# Shaping a nanobody against a Patescibacteria nucleotidyltransferase domain

The starting design was a nanobody modelled against a polymerase beta nucleotidyltransferase domain-containing protein from the Patescibacteria group. Every structure and binding outcome described here was computed, not measured.

Target sequence: MSKLEKAFNLLTPKLSEAERAERMAIAVSVAQGLVNDPEWSGWITGIYVFGSTVKGKARKGSDIDLAIRTKQDFFFGMDFSFNHHRLSEDIEAAKAQLGINPKLKINPQIVAESWLANPDGQNNAEFLKELLETGILIYEK

Starting nanobody, numbered sequentially rather than by an antibody scheme: QVQLQESGGGLVQAGGSLRLSCAASGNSFSLYVMGWYRQAPGKEREFVAAIIGERYTLYADSVKGRFTISRDNAKNTVYLQMNSLKPEDTAVYYCASVPWKYWGQGTQVTVSS

The two are predicted to dock like this:
């Protein structure tokens, strides 16, 4: 943890349990928007909340981290950066439609179903194992 | 369209127990995060407990260890088991759902000394 991150943590209080419940509710509401959107509804198979929110380490400035589980063929021959950007834009639109504070960042992370079925075969195996261990599944097709 | 109806409130002596119920109807997203809040006379409504999905639970510090939130998804019902009740737990208890837009009408809990 850098000196700047340590200083930020000292100045920014941790979320109360009430605030964590509200963040989970926000995540679920945004997830509903994504899975009801025809652009994504055919491809999304699950959504998890992970990271500091679920580990009890979130602070008022922390992001809400979502893992968007998708069919493998959705991203065949894909640019993941392009799809991350598209998802981020749609998340910002959903936040706006729901009246959610625009400064509250919701960071999507795209994960293929096949990666979660065989985490040890992937370059990001440790992230995938942690997601399966500690992530909270908030949508499953 | 979410509908929430609390029951189970009443008068109880300090140290006693009550179980509140919240009968809920709505879509699976709206009912995925369910919570209990309470409001004592002259005070702002405060968070008590939440349940996310089937098992992930959060509690206010003031009730941790004494209160347990649970749900029965087959009945679309959320429960709040309140043990070791204290006079300061006296309040109207409200069931709520995500994003805390849907509230029940409340049930009175009164804890006498």
């Amino acid at each position: 943890m850098s000196k700047l991150e340590k200083a930020f943590n000292l100045l920014t209080p941790k979320l109360s349990e009430a605030e964590r419940a509200e963040r989970m509710a926000i995540a679920v509401s945004v997830a509903q928007g994504l899975v009801n959107d025809p652009e994504w509804s055919g491809w999304i198979t699950g959504i998890y909340v992970f990271g500091s929110t679920v580990k009890g380490k979130a602070r008022k400035g922390s992001d809400i981290d979502l893992a968007i589980r998708t069919k493998q063929d959705f991203f065949f021959g894909m640019d993941f950066s392009f799809n991350h950007h598209r998802l981020s834009e749609d998340i910002e639109a959903a936040k706006a439609q729901l009246g959610i504070n625009p400064k509250l960042k919701i960071n999507p992370q795209i994960v293929a179903e096949s990666w979660l079925a065989n985490p040890d075969g992937q370059n990001n195996a440790e992230f995938l194992k942690e997601l399966l261990e500690t992530g909270i599944l908030i949508y499953e097709k | 369209q979410v509908q929430l109806q609390e029951s189970g409130g009443g008068l109880v002596q300090a140290g006693g127990s009550l179980r509140l119920s919240c009968a809920a109807s709505g879509n699976s997203f709206s009912l995925y995060v369910m919570g209990w809040y309470r409001q004592a006379p002259g005070k702002e409504r405060e968070f008590v407990a939440a349940i996310i999905g089937e098992r992930y639970t959060l509690y206010a510090d003031s009730v941790k260890g004494r209160f347990t939130i649970s749900r029965d998804n087959a009945k679309n019902t959320v429960y709040l088991q309140m043990n070791s009740l204290k006079p300061e737990d006296t309040a109207v208890y409200y069931c709520a759902s995500v994003p805390w837009k849907y509230w029940g009408q409340g049930t009175q809990v009164t804890v006498s000394s």

The nanobody lay along a target helix and an adjacent strand. In CDR1, Phe29, Tyr32 and Val33 covered the region around target Ala25 and Val28. In CDR2, Ile52 met target Met24, Tyr56 hydrogen-bonded to Arg20, and Leu58 lay beside Ala21. Framework Phe47 rested on target Glu17, Ala18 and Ala21, and Val98 of CDR3 on Ala25.

Each candidate carried replacements in the best design so far, called the template, and was compared with it. The starting design was the first template.

## Candidate 1: Val33Leu + Tyr56Val

Binder Val33 touched target Met24 and Ala25, while Tyr56 hydrogen-bonded to Arg20 and the Val54 backbone and leaned on Ile136. Computed binding went down, and no reliable pose emerged. Leucine may have crowded the helix, and valine could not supply tyrosine's side-chain hydrogen bonds.

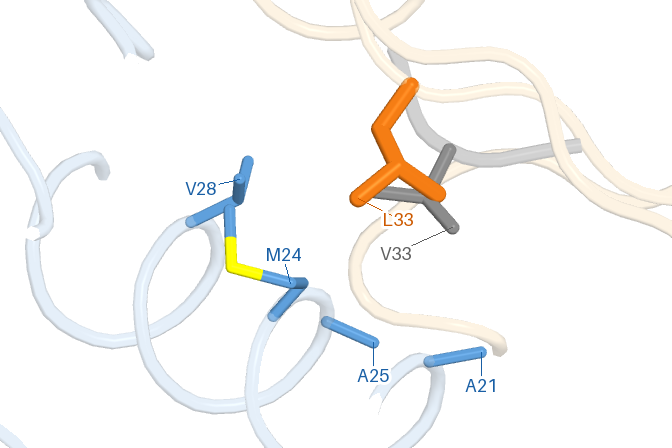
Val33Leu near target Met24, Ala25 and Val28, with the old side chain gray, the new one orange and target residues blue. Only one of the repeated predictions is pictured each time, with dashes for its possible hydrogen bonds; only those that persist from model to model count as bonds in the text.

## Candidate 2: Val98Ile

Binder Val98 rested on target Ala25. Predicted binding stayed about the same, so the template stood. Isoleucine only grazed Ala25 and Ser29, and binder Tyr59 lost its backbone hydrogen bond to target Glu17.

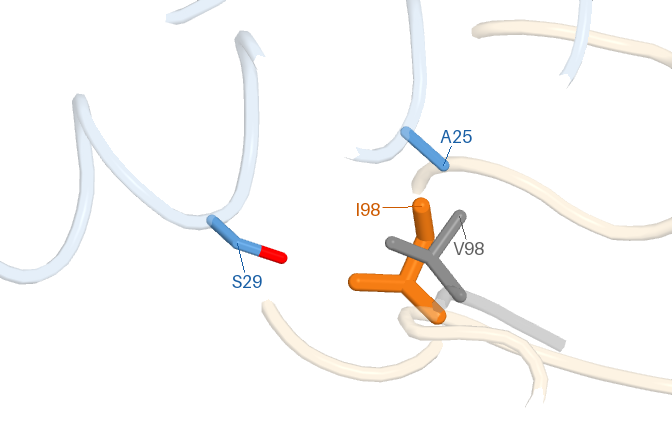
Val98Ile beside target Ala25 and Ser29.

## Candidate 3: Phe29Tyr + Pro99Asp

Binder Phe29 contacted target Val28, Gln32, Val35 and Tyr139, and Pro99 brushed Ala25 and Ser29. The pair was predicted to weaken binding and left the pose uncertain. Either new polar group might have been costly to bury.

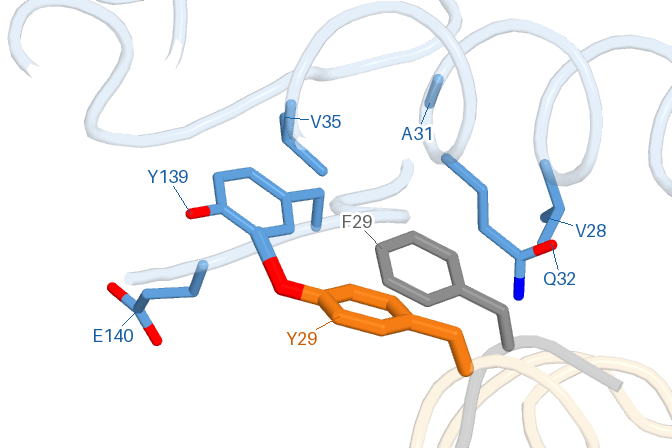
Phe29Tyr among target Val28, Gln32, Val35 and Tyr139.

## Candidate 4: Phe29Ser + Ala50Phe

Binder Phe29 occupied that same patch, and Ala50 lightly touched target Ala21. Computed binding fell sharply, with no dependable pose. Serine gave up nonpolar surface, while a ring at position 50 may not have fitted against the helix.

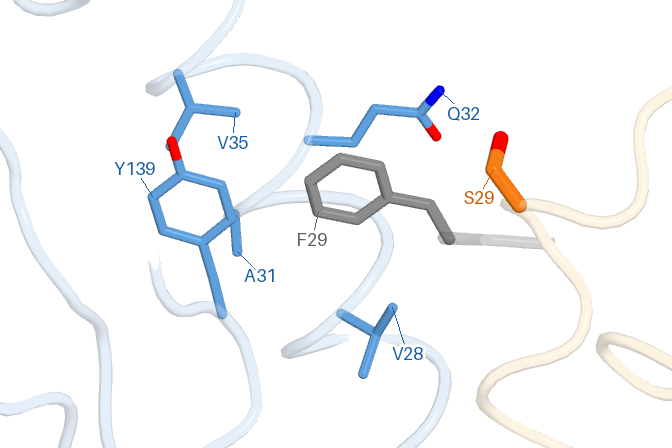
Phe29Ser, overlaid on the template's pose, near target Val28, Gln32 and Tyr139.

## Candidate 5: Phe29Met + Leu58Gly

Binder Phe29 was replaced again, along with Leu58, which covered target Glu17, Arg20 and Ala21. These replacements were predicted to weaken binding greatly, and the nanobody could not be placed confidently. Glycine plausibly left that stretch uncovered, although methionine may have contributed.

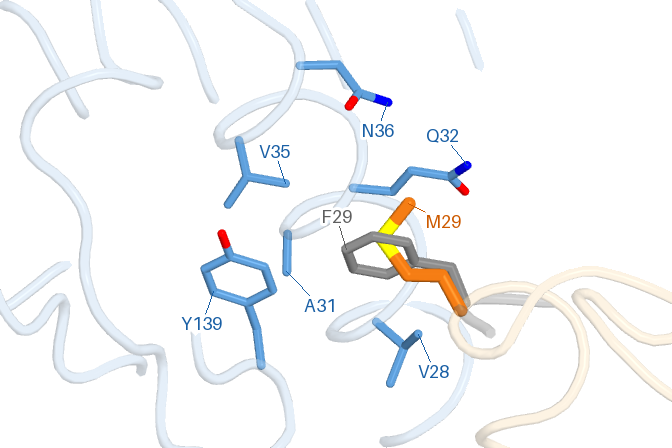
Phe29Met, overlaid on the template's pose, near target Val28, Val35 and Tyr139.

## Candidate 6: Gly53Thr + Pro99Ala

Binder Gly53 had no lasting contact, and Pro99 skimmed target Ala25 and Ser29. Computed binding went up, and this candidate became the template.

Thr53 grazed target Ile136 and Leu137. Ala99 packed against Ile26 and hydrogen-bonded to Ser29 through its backbone. Binder Tyr56 gained target Met24 but lost its bond to Val54. Removing proline frees a backbone NH and relaxes a loop, which may have helped, but neither replacement was tested alone.

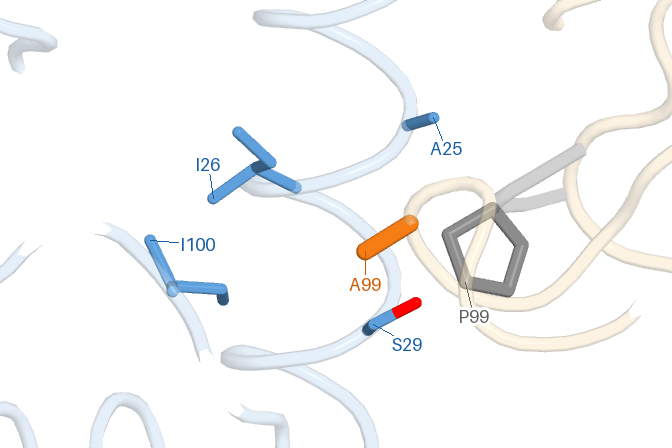
Pro99Ala beside target Ala25, Ile26 and Ser29.

## Candidate 7: Val33Ala

Binder Val33 now lay against target Ala25 and Val28. This single replacement was predicted to strengthen binding greatly and was carried forward.

Ala33 kept only the Ala25 contact, but three other binder residues gained partners: Leu31 met target Gln32, Tyr32 met Ser29, and Thr53 met Ile138. The smaller side chain probably let the surrounding loops settle onto the target.

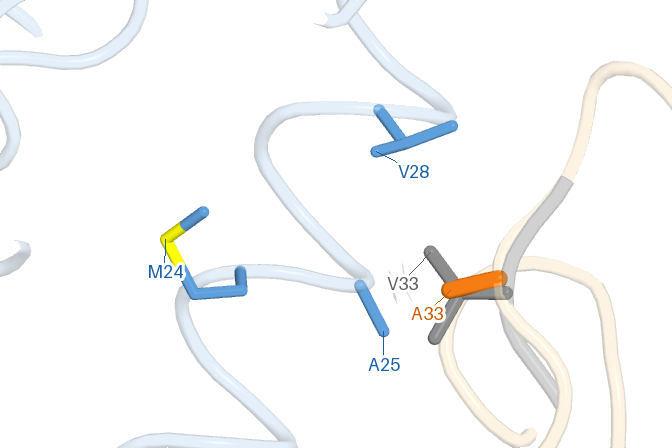
Val33Ala facing target Met24, Ala25 and Val28.

## Candidate 8: Ile52Leu + Ala99Phe

Binder Ile52 touched target Met24, while Ala99 contacted Ile26 and bonded to Ser29. Computed binding dropped steeply, and no trustworthy pose remained. Phenylalanine may have been too large for alanine's place, though leucine's different branching could also have mattered.

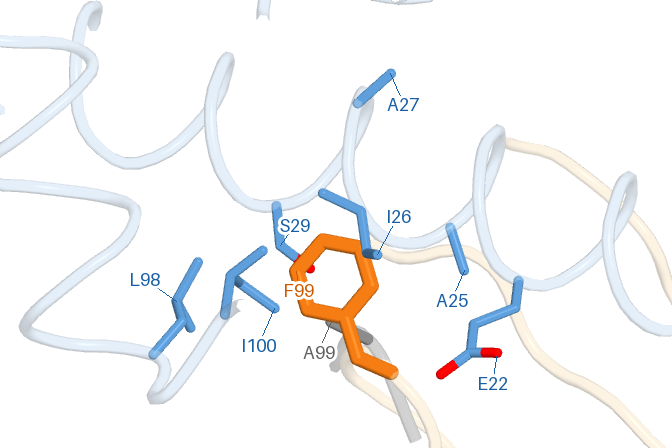
Ala99Phe, overlaid on the template's pose, near target Ala25, Ile26 and Ser29.

## Candidate 9: Ile52Tyr + Trp100Leu

Binder Ile52 lay on target Met24, and Trp100 spanned Ala21, Glu22 and Ala25. Predicted binding was much weaker, with the pose unresolved. Crowding by tyrosine and loss of tryptophan's broad face were both plausible causes.

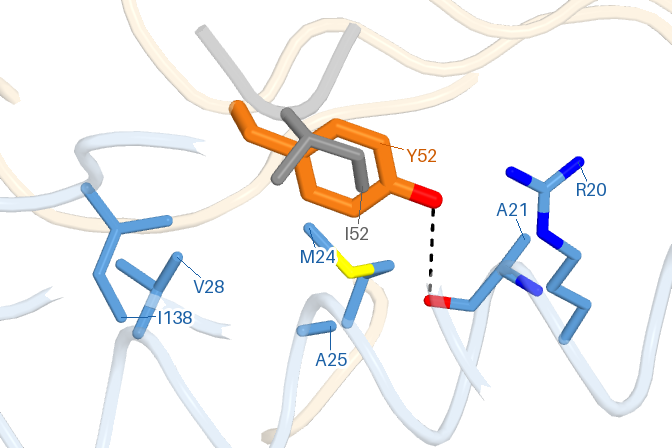
Ile52Tyr near target Arg20, Met24 and Ile138.

## Candidate 10: Tyr32Arg + Val98Ile

Binder Tyr32 rested on target Ser29 and Gln32, and Val98 just reached Ser29 and Leu98. Computed binding hardly moved, and the template was retained. Arg32 contacted Val28 and hydrogen-bonded to Gln32, while Ile98 met Glu22 and Ala25. Losses elsewhere, including binder Leu31's contact with target Gln32, may have offset these gains.

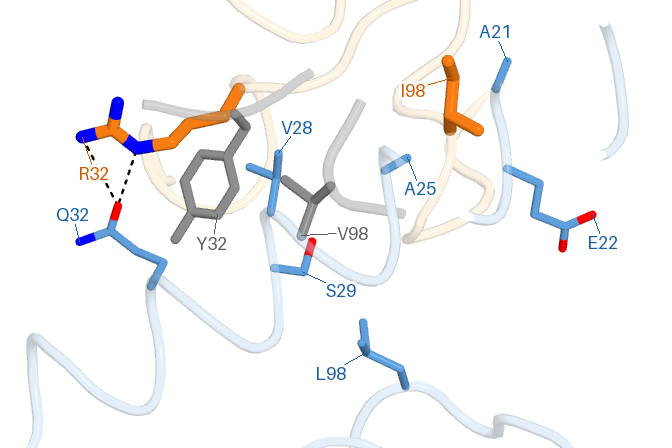
Tyr32Arg + Val98Ile along target Glu22, Ala25, Val28 and Gln32.

## Candidate 11: Tyr56Asp

Binder Tyr56 hydrogen-bonded to target Arg20 and packed against Met24 and Ile136. The replacement was predicted to weaken binding. Aspartate kept only the Ile136 contact and formed no salt bridge with Arg20. Like valine earlier, it probably lacked the reach to link helix and strand.

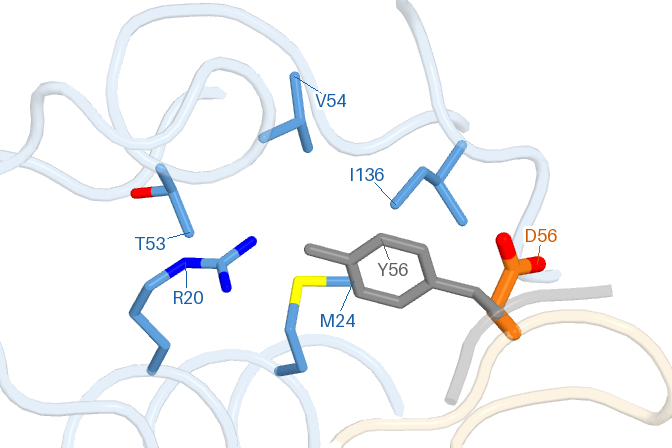
Tyr56Asp near target Arg20, Met24 and Ile136.

## Candidate 12: Phe29Ile + Leu58Met

By now binder Phe29 had no persistent target contact, while Leu58 touched target Arg20 and Ala21. Computed binding rose, making this the new template. Ile29 remained off the target and Met58 kept leucine's partners, so the contacts did not explain the gain.

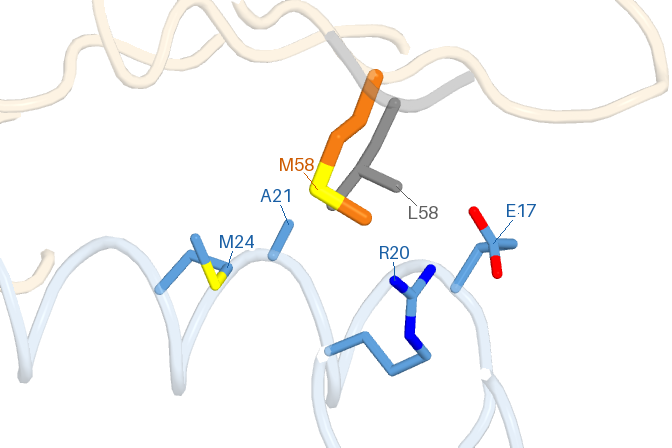
Leu58Met beside target Arg20, Ala21 and Met24.

## Candidate 13: Val98Ile + Trp100Phe

Binder Val98 grazed target Ser29 and Leu98, and Trp100 covered Glu22 and Ala25. Predicted binding was essentially unchanged, and neither replacement was kept. Ile98 took over tryptophan's partners, Phe100 met target Leu98, and binder Lys101 formed a salt bridge with Glu22. Binder Ala99, however, lost its Ile26 contact and Ser29 bond, suggesting an even trade.

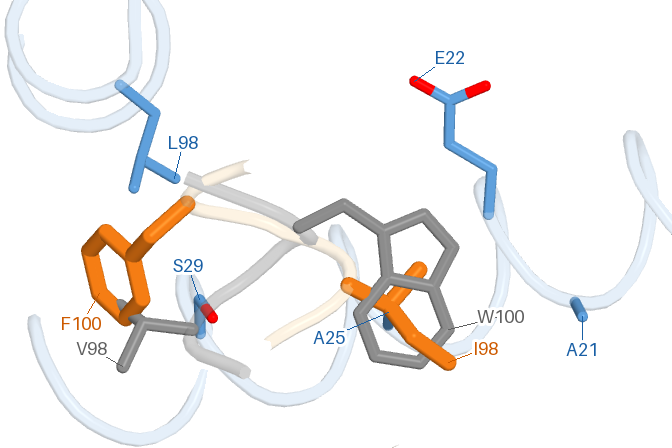
Val98Ile + Trp100Phe near target Glu22, Ala25 and Leu98.

## Candidate 14: Val98Ile

Binder Val98, at the fringe of target Ser29 and Leu98, was replaced alone. Computed binding held level, so valine stayed. Ile98 again met Glu22 and Ala25, but binder Leu31 and Tyr32 lost their contacts. A closer CDR3 apparently came at the expense of CDR1.

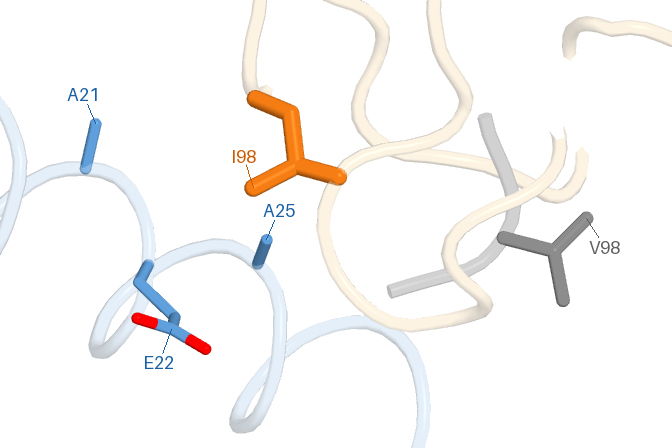
Val98Ile near target Glu22 and Ala25, with the template overlaid on the new pose.

## Candidate 15: Leu31Asn + Tyr32Met

Both binder residues touched target Gln32, and Tyr32 also touched Ser29. The pair made little difference to predicted binding and was set aside. Asn31 retained Gln32, while Met32 only brushed Val28. This edge of the interface seemed to accept varied chemistry.

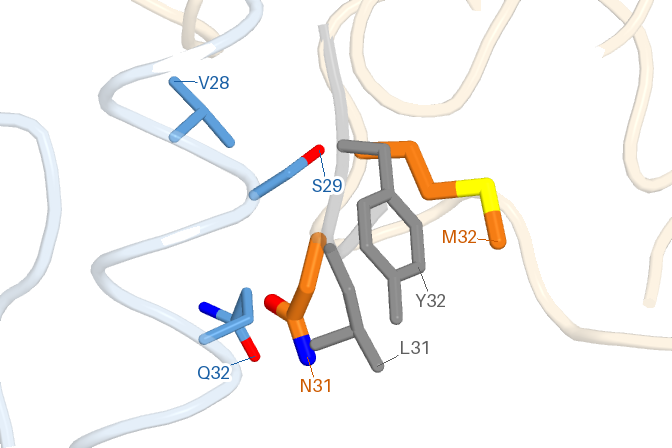
Leu31Asn + Tyr32Met beside target Val28, Ser29 and Gln32.

## Candidate 16: Ser30Leu + Tyr32Leu

Binder Ser30 made no stable contact, and Tyr32 lay on target Ser29 and Gln32. Computed binding went down. Leu30 stayed clear of the target, and Leu32 met Val28 and Gln32. Despite some gains elsewhere, binder Leu31 lost its contact and Ala99 its hydrogen bond, perhaps because the loops shifted.

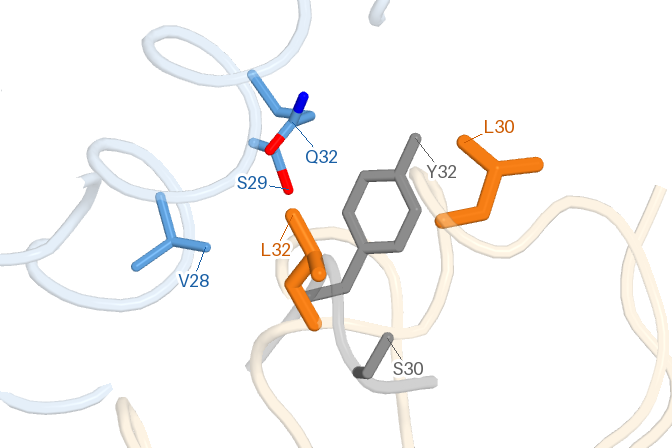
Ser30Leu + Tyr32Leu near target Val28, Ser29 and Gln32.

## Candidate 17: Ser30Leu

Binder Ser30, which lacked a regular target partner, was now replaced alone. Predicted binding remained about level, and the template stood. Leucine found no partner either. The previous decline therefore probably came from Tyr32Leu, alone or in combination.

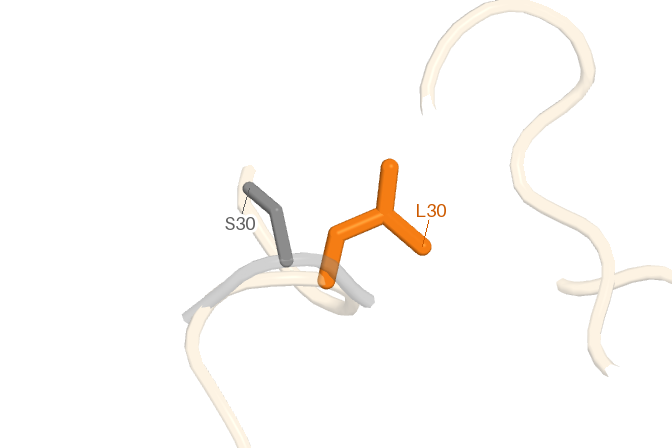
Ser30Leu, with no target residue near enough to be drawn.

## Candidate 18: Ala33Pro + Thr53Ile

Binder Ala33 touched target Ala25, and Thr53 touched Ile138. Together the replacements were predicted to weaken binding severely. Both contacts survived and Pro33 added Val28, so lost packing at these positions was not the explanation. Proline may have strained the backbone or restored valine's crowding, but isoleucine's share was unknown.

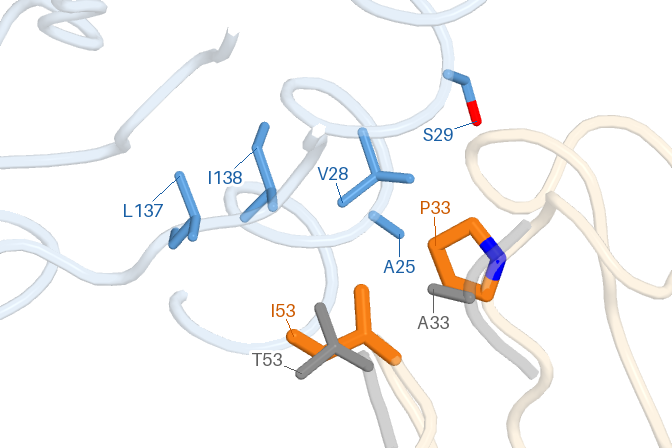
Ala33Pro + Thr53Ile near target Ala25, Val28 and Ile138.

## The resulting design

Candidate 12 was the best overall, carrying Phe29Ile + Val33Ala + Gly53Thr + Leu58Met + Pro99Ala. Its modelled interface was confident, and its predicted binding was far stronger than that of the starting design.

Final sequence: QVQLQESGGGLVQAGGSLRLSCAASGNSISLYAMGWYRQAPGKEREFVAAIITERYTMYADSVKGRFTISRDNAKNTVYLQMNSLKPEDTAVYYCASVAWKYWGQGTQVTVSS

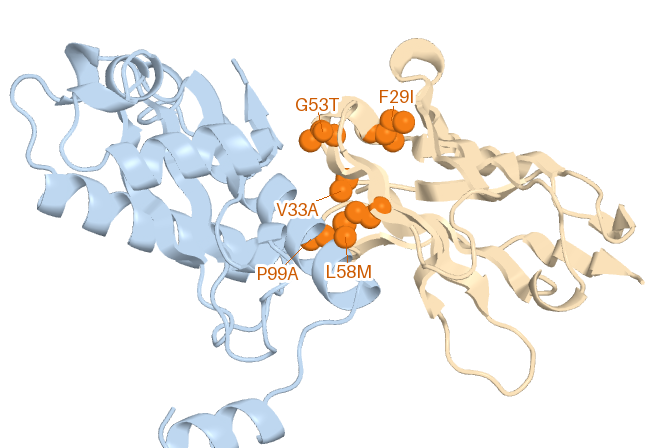
The final complex, with the target pale blue, the binder pale orange and the replaced side chains as orange spheres.

## What the target wanted from a binder

The predictions favored small residues facing the middle of the target helix. The clearest case was binder Ala33 over target Ala25. Ala99, against target Ile26 with a backbone bond to Ser29, fitted the same pattern, though that evidence came from paired replacements.

Larger side chains surrounded these alanines. Binder Tyr56 supplied a long, hydrogen-bonding aromatic linking target Arg20, Met24 and Ile136. Phe47 and Met58 gave nonpolar cover around target Ala21, Ile52 met Met24, and Thr53 reached Ile138. Trp100 covered target Glu22 and Ala25, and Lys101 bonded to the Gln97 backbone. Near target Gln32, binder positions 31 and 32 tolerated several chemistries, while leucine at 30 and isoleucine at 98 brought no predicted benefit.

The predictions argued against enlarging binder position 33 or shortening Tyr56. Less certainly, they disfavored bulky rings at 50, 52 and 99, aspartate at 99, glycine at 58, and leucine at 32 or 100. Added contacts alone were a poor guide, since the clearest computed gain came from trimming one side chain so that its neighbors could apparently fit better.